Designing an antibody against an HMA domain

The surface we are looking at is a stretch of helix, the loop that follows it, and part of a second helix alongside. It offers a mix of charged and polar side chains, some exposed backbone, and a small nonpolar patch. It belongs to our target, an HMA domain-containing protein from Bacteroidota, and the binder that covers it is an antibody Fv.

Here is the target sequence: MATLKFKTTLMCSGCVSKVQGPLDKMEGVQNWTVDTDSADKTLTVEVDNPEVGEKVTEAVKKFGFECEPA

And here is the starting antibody: VH: EVQLVESGGGLVKPGGSLRLSCAASGFTFSDSEMNWVRQAPGKGLEWVGRIRSKAFGYPTDYAAPVKGRFTISRDDSKNTLYLQMNSLKSEDTAVYYCTTDAAIRGDGNPFAYWGQGTLVTVSS VL: QSVLTQPPSVSGAPGQRVTISCTGSSSNIGGGLYVYWYQQLPGTAPKLIIYGNSKRASGVPDRFSASKSGPSASLAITGLQAEDEADYYCQSFDLDLFDVDVFGTGTKVTVL

This is the structural model for those sequences.
């Protein structure tokens, strides 16, 4: 179990709802939250192993948002 | 006990409209994601659309064949899910099921509970 | 349009093992998205039997099992019984079709 953090462009609850599907349905993602009030719009993800981070990044980007390791 | 009961199916002509209802009980409806899944006679299952919970502001998503024609809504005070179907076509003929998840963290949101379905027939 | 491909039918004698394949792509199963399995007995609504790739739903006998590898998943039924005669569907989420749940084509299991 590892905690990964990402800088994103997930600005509001509407943006967050667009990534809910892929993040809730991705194997190895145990929990996730977005701090839309922070400057970086930080996505925090609890994962089974750090390799899941690449799949998280790819999924968020496919849904139209920037996502880079913090 | 979780129960989902669909109603409102029937015979309608092409171009017509119909509104389906799904009465829910046995769980906290306002916290749940609700889905519609359909099955044409003798065919497989097809996801129709989804409405998320109040916490997310009730966003909806639709499968391509129904986008722009179908509208999903919910009334949390009545524990009821709705599907408004407009501009109906013969290919919309199916049994329509409502489903909800089991809220299983880390294992996705399966379609854990299903209603019995309601038949919609679109025919001249 | 994304579709999970299943054989149209499989059959086995009572007591035998049958397997049902479910083939997706890199945008769904192969992309790390969970696989689910549903059983639909004749004239009834579907019932969840497997979630999270391989976990059995409550009340599902342990003769049902599932796994996935790459873009493909498999459901196995051992000790085949007459009551297992049903349609079986896999399901996953597809990243290329904005927020879309996709079902497999369905497999009829016949008990000989």
């Amino acid at each position: 179990m590892a905690t990964l953090k990402f800088k994103t462009t997930l600005m509001c609850s509407g943006c967050v709802s667009k990534v809910q599907g892929p993040l809730d349905k991705m194997e190895g993602v145990q929990n996730w939250t977005v701090d839309t009030d922070s400057a970086d719009k930080t996505l925090t993800v609890e994962v089974d192993n750090p390799e899941v981070g690449e799949k998280v990044t790819e999924a968020v980007k496919k849904f139209g948002f920037e996502c880079e390791p913090a | 006990e979780v129960q989902l009961v669909e109603s409102g199916g029937g015979l309608v002509k092409p171009g017509g409209s119909l509104r389906l209802s799904c009465a829910a009980s046995g769980f906290t409806f306002s916290d749940s994601e609700m889905n519609w899944v359909r099955q044409a006679p003798g065919k497989g299952l097809e996801w129709v659309g989804r409405i998320r919970s109040k916490a997310f502001g009730y966003p909806t998503d639709y499968a391509a064949p129904v986008k722009g024609r179908f509208t999903i809504s919910r009334d949390d005070s009545k524990n009821t899910l709705y599907l408004q179907m407009n501009s109906l076509k013969s290919e919309d003929t199916a049994v329509y099921y409502c489903t909800t998840d089991a809220a299983i963290r880390g294992d996705g949101n399966p379609f854990a509970y299903w209603g019995q379905g309601t038949l919609v027939t679109v025919s001249s | 349009q994304s579709v999970l491909t299943q054989p149209p039918s499989v059959s086995g004698a009572p007591g035998q093992r049958v397997t049902i394949s479910c083939t997706g792509s890199s945008s769904n199963i192969g992309g790390g998205l969970y696989v689910y399995w549903y059983q639909q007995l004749p004239g009834t609504a579907p019932k969840l039997i497997i979630y999270g790739n391989s976990k059995r739903a409550s009340g599902v006998p342990d003769r049902f099992s599932a796994s996935k590898s790459g873009p493909s998943a498999s459901l196995a039924i051992t000790g085949l019984q007459a009551e297992d005669e049903a349609d079986y569907y896999c399901q996953s989420f597809d990243l290329d079709l904005f927020d879309v749940d996709v079902f497999g084509t369905g497999t009829k299991v016949t008990v000989l």

All the structures and changes in binding come from computation on predicted interfaces, and none is measured. Residues are numbered sequentially along each chain, without an antibody numbering scheme. I label antibody residues heavy or light, so a residue with neither label is the target's. Each trial mutates the best design so far, which I call the reference.

At the start, heavy CDR2 lies against the target's first helix, around Ser17 and Gln20. Light CDR1 follows the target from Lys25 to Glu27, and light CDR3 reaches across both helices, from Gly21 and Pro22 to Lys62 and Phe63.

Trial 1 combines heavy R52W with light Y34I/D101Q, and it comes out far behind in the prediction. In the reference, heavy Arg52 hydrogen bonds to Gln20, light Tyr34 lies along Lys25, Met26 and Glu27, and light Asp101 forms a salt bridge with Lys25. The variant cannot be placed reliably on the target, so we cannot read its contacts or say which mutation costs most.

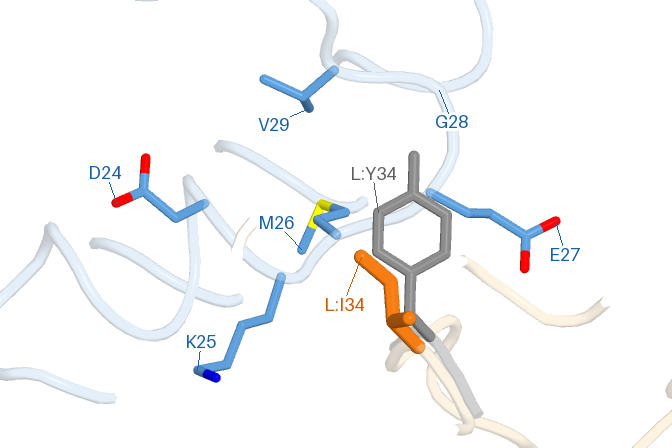
Light Y34I, laid onto the reference pose near target Lys25, Met26 and Glu27, with the old side chain gray, the new one orange and target residues blue. Throughout, dashed lines are the polar contacts of just the one model drawn; the text goes by what most predictions agree on, which may be fewer bonds.

Trial 2, heavy F56Y, is predicted to be harmless, with no real gain. Heavy Phe56, in CDR2, rests against Val16, Ser17 and Gln20, while the tyrosine keeps only Gln20. The position seems to tolerate an added hydroxyl and a smaller footprint. We keep the phenylalanine.

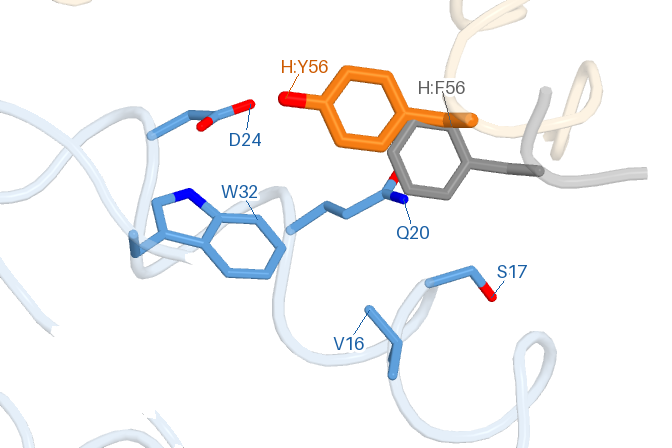
Heavy F56Y beside target Val16, Ser17 and Gln20.

Trial 3 puts heavy F56W together with light F93L/L95S, and the result is a much poorer predicted binder. In the reference's light CDR3, light Phe93 covers Gly21, Pro22, Lys25 and Phe63, with light Leu95 at the edge of that patch. Both shrink while the heavy chain ring grows. No dependable pose emerges, and the effects cannot be separated.

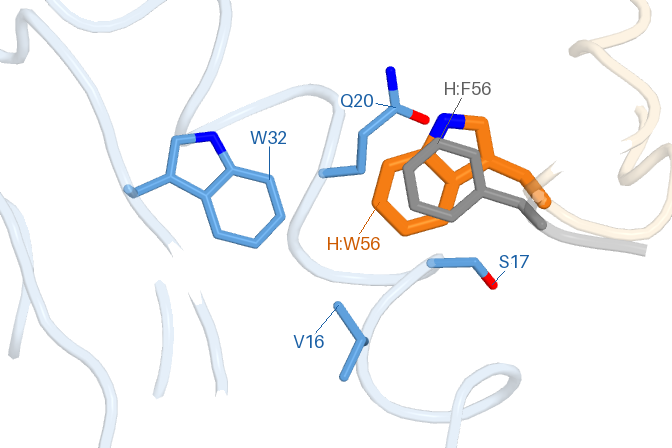
Heavy F56W with target Val16, Ser17, Gln20 and Trp32.

In trial 4, light F93Q alone is computed to be strongly unfavorable. The glutamine still reaches Gly21 and Lys25 but lets go of Pro22 and Phe63. Light Leu95 picks up those residues and light Leu33 meets Met26, yet that does not make up the loss. I infer that a flat aromatic ring suits this nonpolar patch much better than a flexible amide does.

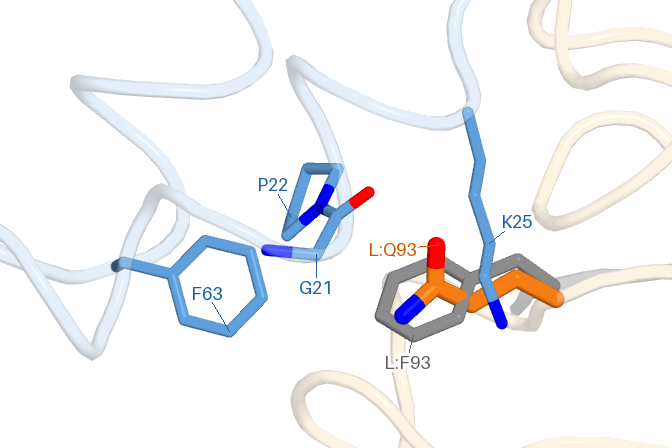
Light F93Q among target Gly21, Pro22, Lys25 and Phe63.

Trial 5 is heavy R52A/N109D, and it is predicted to be very harmful. Alanine cannot supply the hydrogen bond and packing that heavy Arg52 gives Gln20. In CDR3, heavy Asn109 only grazes Asp24 and Lys25, and the aspartate finds no lasting partner, perhaps because Asp24 carries the same charge. Light Phe98 also comes away from Phe63. Either mutation could account for much of the loss.

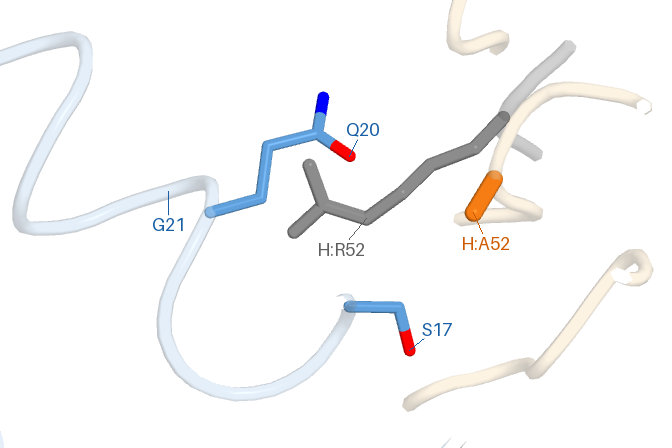
Heavy R52A near target Ser17, Gln20 and Gly21.

Trial 6 pairs heavy R52T with light D96W and comes out behind in the prediction. The short threonine hardly reaches Gln20, and the tryptophan trades the salt bridge between light Asp96 and Lys62 for a glancing contact. Nearby, light Phe93 loses Phe63 while light Leu95 gains Pro22. Each chain gives up a polar interaction, and both losses may matter.

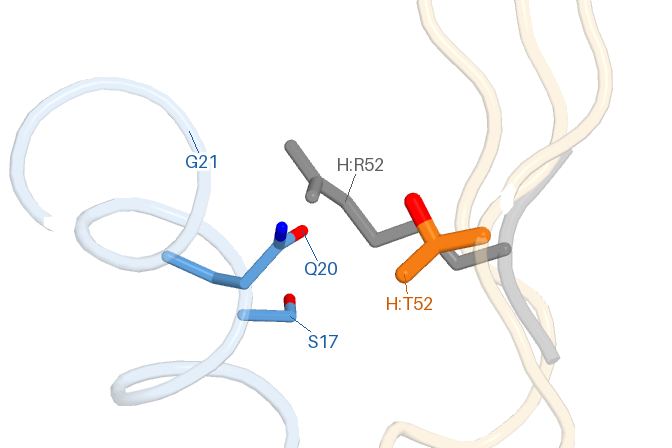
Heavy R52T facing target Ser17, Gln20 and Gly21.

Trial 7, heavy D101E/N109R, is computed to be favorable. Both positions are in heavy CDR3. Heavy Asp101 has no stable contact with the target, but glutamate, one methylene longer, forms a salt bridge with Lys25. Where heavy Asn109 only brushes the surface, arginine lies against Asp24 and pairs with its charge. The likely lesson is that these neighboring target charges reward opposite charges with enough reach, although we cannot divide the credit. Both mutations go into the new reference.

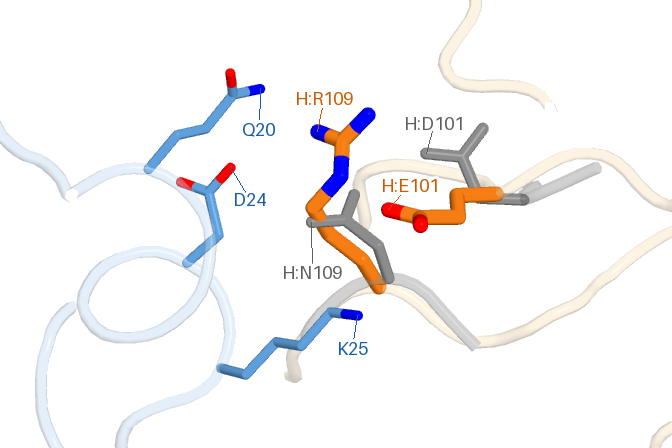
Heavy D101E/N109R with target Gln20, Asp24 and Lys25.

Trial 8, heavy E33G, gives a poorer predicted binder. Heavy Glu33, in CDR1, scarcely meets Gln20, and glycine makes no steady contact at all. The salt bridge from heavy Glu101 to Lys25 also disappears. So a side chain with little direct contact may still help hold its neighbors in place, or glycine may loosen the backbone.

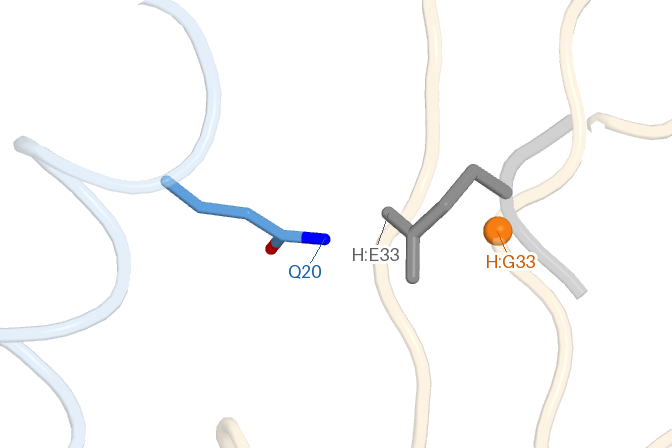
Heavy E33G next to target Gln20.

With trial 9 we have heavy F56Y/R109Q, which is computed to be unfavorable. The tyrosine keeps the packing against Ser17 and Gln20 and adds a hydrogen bond to Gln20. The glutamine loses the arginine's hold on Asp24, and heavy Glu101 parts from Lys25 as well. Since heavy F56Y alone is neutral on the earlier reference, I suspect the missing arginine.

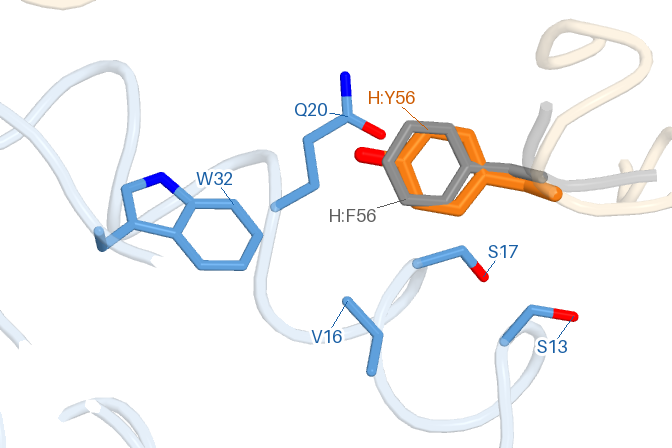
Heavy F56Y alongside target Ser13, Val16, Ser17 and Gln20.

Trial 10, light L33I/Y34G/L95T, falls far behind in the prediction. In the reference, light Leu33 leans on Lys25, and light Tyr34 covers Lys25 through Glu27 while hydrogen bonding to the backbone of Lys25 and Gly28. Light Leu95 is only marginally involved. The variant has no trustworthy pose. Branching and extra flexibility might distort light CDR1, but that is conjecture.

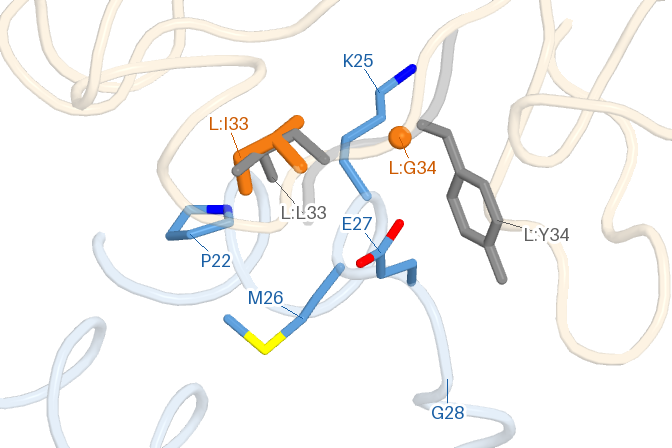
Light L33I/Y34G by target Pro22, Lys25, Met26 and Glu27.

Trial 11 is heavy E33W, and it is predicted to be helpful. The tryptophan settles against Gln20, which the glutamate only skims. Around it, heavy Phe56 gains Ser13 and Val16, and heavy Arg109 shifts its packing from Asp24 to Lys25 while keeping its salt bridge. Taken with the glycine result, this suggests there is room here that a large ring can usefully fill. This variant becomes the reference.

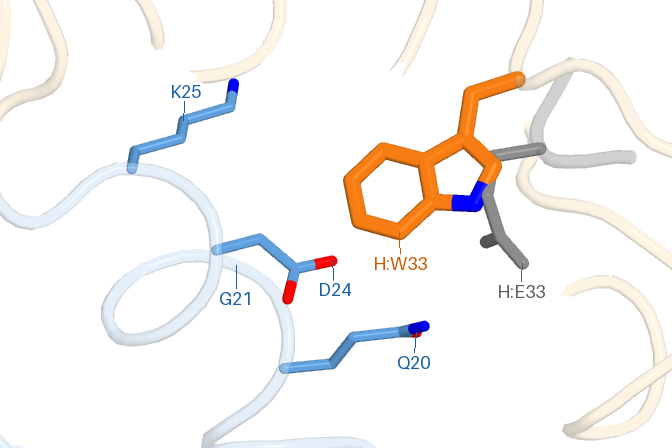
Heavy E33W with target Gln20, Gly21, Asp24 and Lys25.

In trial 12, light F93E makes a poorer predicted binder. The glutamate forms a salt bridge with Lys25 but gives up Gly21, Pro22 and Phe63, and extra packing by light Leu33 and light Leu95 does not rescue it. Lys25 already has acidic partners, so another is probably worth less than the ring's coverage.

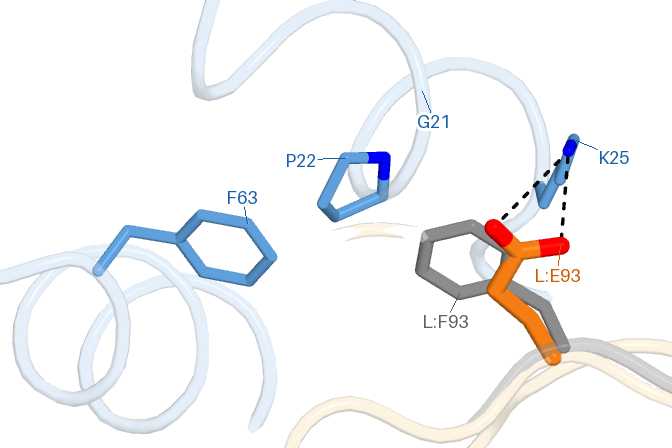
Light F93E amid target Gly21, Pro22, Lys25 and Phe63.

Trial 13 joins heavy W33E to light F93Y and comes out about level in the prediction. The tyrosine preserves all of the phenylalanine's packing. The restored glutamate hydrogen bonds to Gln20, while heavy Arg52 exchanges its hydrogen bonds for packing there, and heavy Arg105 picks up a bond to Asn31. Because this undoes a favorable mutation, the tyrosine may be compensating, though the contacts do not show how. The reference is unchanged.

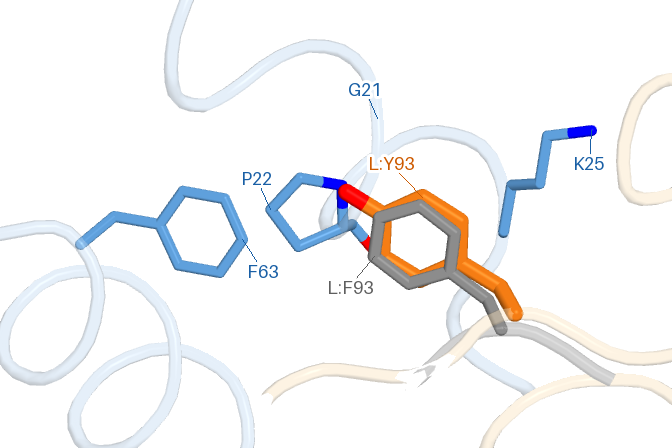
Light F93Y against target Gly21, Pro22, Lys25 and Phe63.

Trial 14, light S27N/Y34D/D96Y, is computed to be highly unfavorable. Light Ser27 has only a faint contact with Lys62, but the other mutations remove the ring lying along Lys25 through Glu27 and the charge that pairs with Lys62. An aspartate close to Glu27 could also be repelled. With no reliable pose for the variant, these remain possibilities.

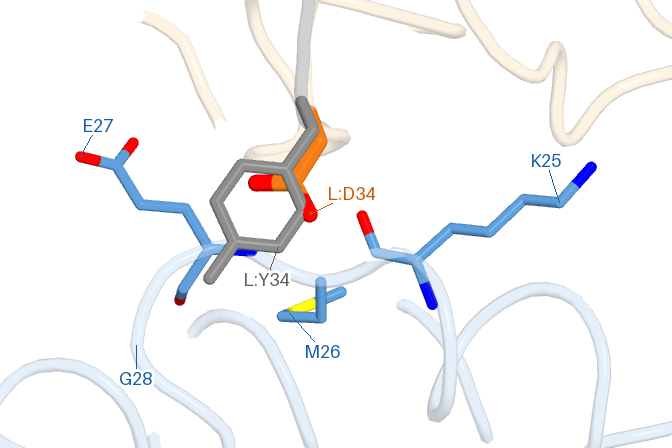
Light Y34D near target Lys25, Met26, Glu27 and Gly28.

Trial 15 brings in light G32K/Y34R/D96F, and this is a far poorer predicted binder. In the reference, light Gly32 bonds backbone to backbone with Glu27, a close approach that a lysine might disturb. The ring of light Tyr34 and the charge of light Asp96 go too. The variant's placement is uncertain, so its contacts cannot tell us the cause.

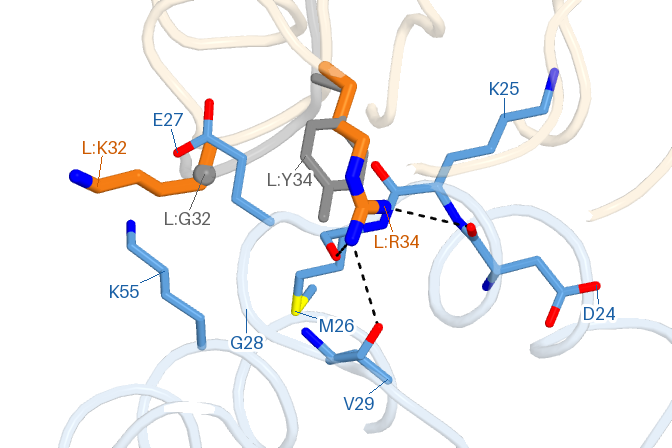
Light G32K/Y34R with target Asp24 through Val29 and Lys55.

Trial 16, light F98Q, is computed to be roughly neutral. Light Phe98, in CDR3, sits against Phe63. The glutamine keeps that contact and adds a hydrogen bond to the backbone of Lys62, while heavy Arg109 regains its packing with Asp24. Compare the same substitution at light position 93: there the contact with Phe63 is lost, and here it survives, which may help explain the different tolerance. We stay with light Phe98.

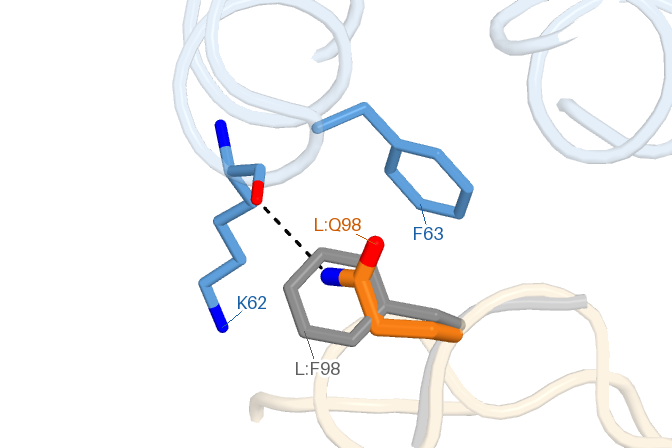
Light F98Q beside target Lys62 and Phe63.

Trial 17 combines heavy R105F with light Y34N/D99N, and it comes out ahead in the prediction. Heavy Arg105 hardly meets Gln30, whereas the phenylalanine rests on it, and neighboring heavy Gly106 now makes backbone hydrogen bonds with Gly28 and Val29. Light Asn34 gives up the tyrosine's contacts with Met26 and Gly28, but it stays against Glu27, keeps the backbone pairing with Lys25, and adds a side chain bond to that same backbone. Light Asn99, replacing a loosely engaged aspartate in CDR3, bonds to the backbone of Lys18 and lies against Phe63.

One reading is that the smaller residue at light position 34 frees the target's loop for heavy CDR3. No variant isolates these mutations, however, so the credit belongs to the set, and all three enter the reference.

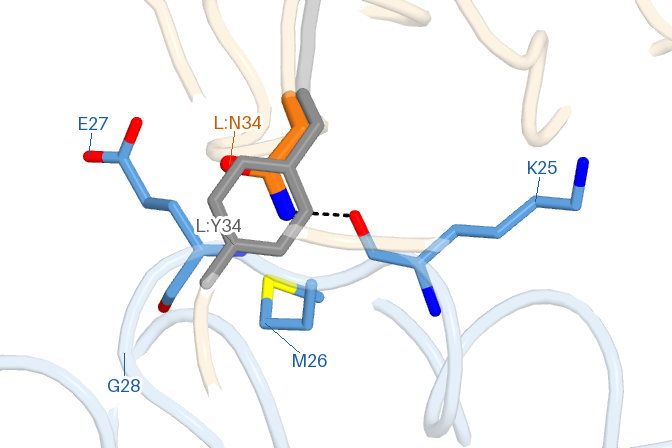
Light Y34N along target Lys25, Met26, Glu27 and Gly28.

Trial 18, heavy R52Q, is predicted to be harmful. Heavy Arg52 hydrogen bonds to Gln20 and to the backbone of Ser17, and the glutamine merely brushes both. With this position changed on its own, we can infer that polarity is not enough and that arginine's reach and hydrogen bond donors probably matter. The arginine stays.

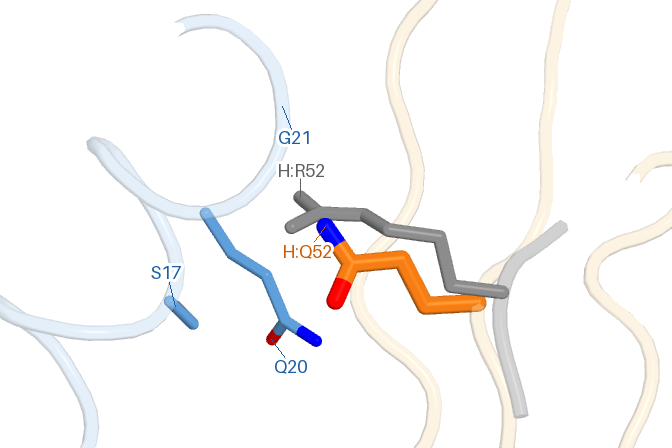
Heavy R52Q opposite target Ser17, Gln20 and Gly21.

The best design overall is therefore the one from trial 17, carrying heavy E33W/D101E/R105F/N109R and light Y34N/D99N. It is a far better predicted binder than the start, and its interface is modelled with confidence.

Here is its sequence: VH: EVQLVESGGGLVKPGGSLRLSCAASGFTFSDSWMNWVRQAPGKGLEWVGRIRSKAFGYPTDYAAPVKGRFTISRDDSKNTLYLQMNSLKSEDTAVYYCTTEAAIFGDGRPFAYWGQGTLVTVSS VL: QSVLTQPPSVSGAPGQRVTISCTGSSSNIGGGLNVYWYQQLPGTAPKLIIYGNSKRASGVPDRFSASKSGPSASLAITGLQAEDEADYYCQSFDLDLFNVDVFGTGTKVTVL

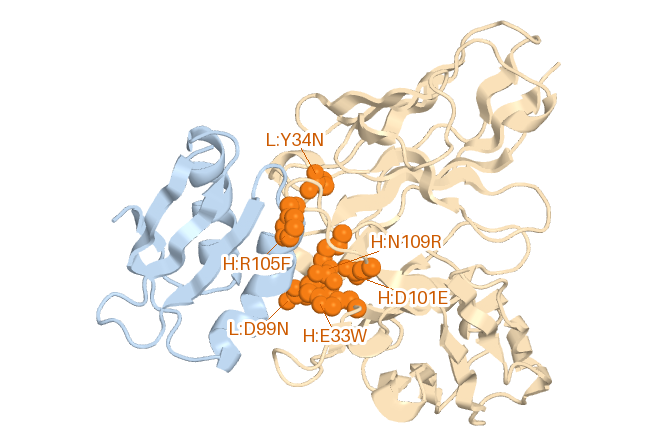
The whole final complex, with the target pale blue, the antibody pale orange and the side chains that differ from the start as orange spheres.

So what does this target want from a binder? At the center, the predictions favor complementary charges that reach their partners: heavy Glu101 and light Asp101 for Lys25, and heavy Arg109 for Asp24. Along the first helix, they favor a large ring at heavy 33, arginine at heavy 52, and phenylalanine or tyrosine at heavy 56, all gathered around Gln20. Over Gly21 and Pro22 they favor an aromatic ring at light 93, whereas light 98 can meet Phe63 with either phenylalanine or glutamine.

Along the target's loop, the favored design pairs backbone with backbone through light Gly32, light Asn34 and heavy Gly106. Small amides at light 34 and 99 and a ring at heavy 105 are favored as a combination. The design also retains light Lys68 against Glu27 and light Asp96 against Lys62, though neither is tested alone.

The predictions argue against shortening heavy Arg52 or heavy Arg109, putting glycine at heavy 33, or replacing the ring at light 93 with an amide or an acid, even when that buys a salt bridge. They also counsel care in changing light CDR1 and CDR3 together, where the favored combination preserves both the backbone pairing with the target and the salt bridges to Lys25 and Lys62.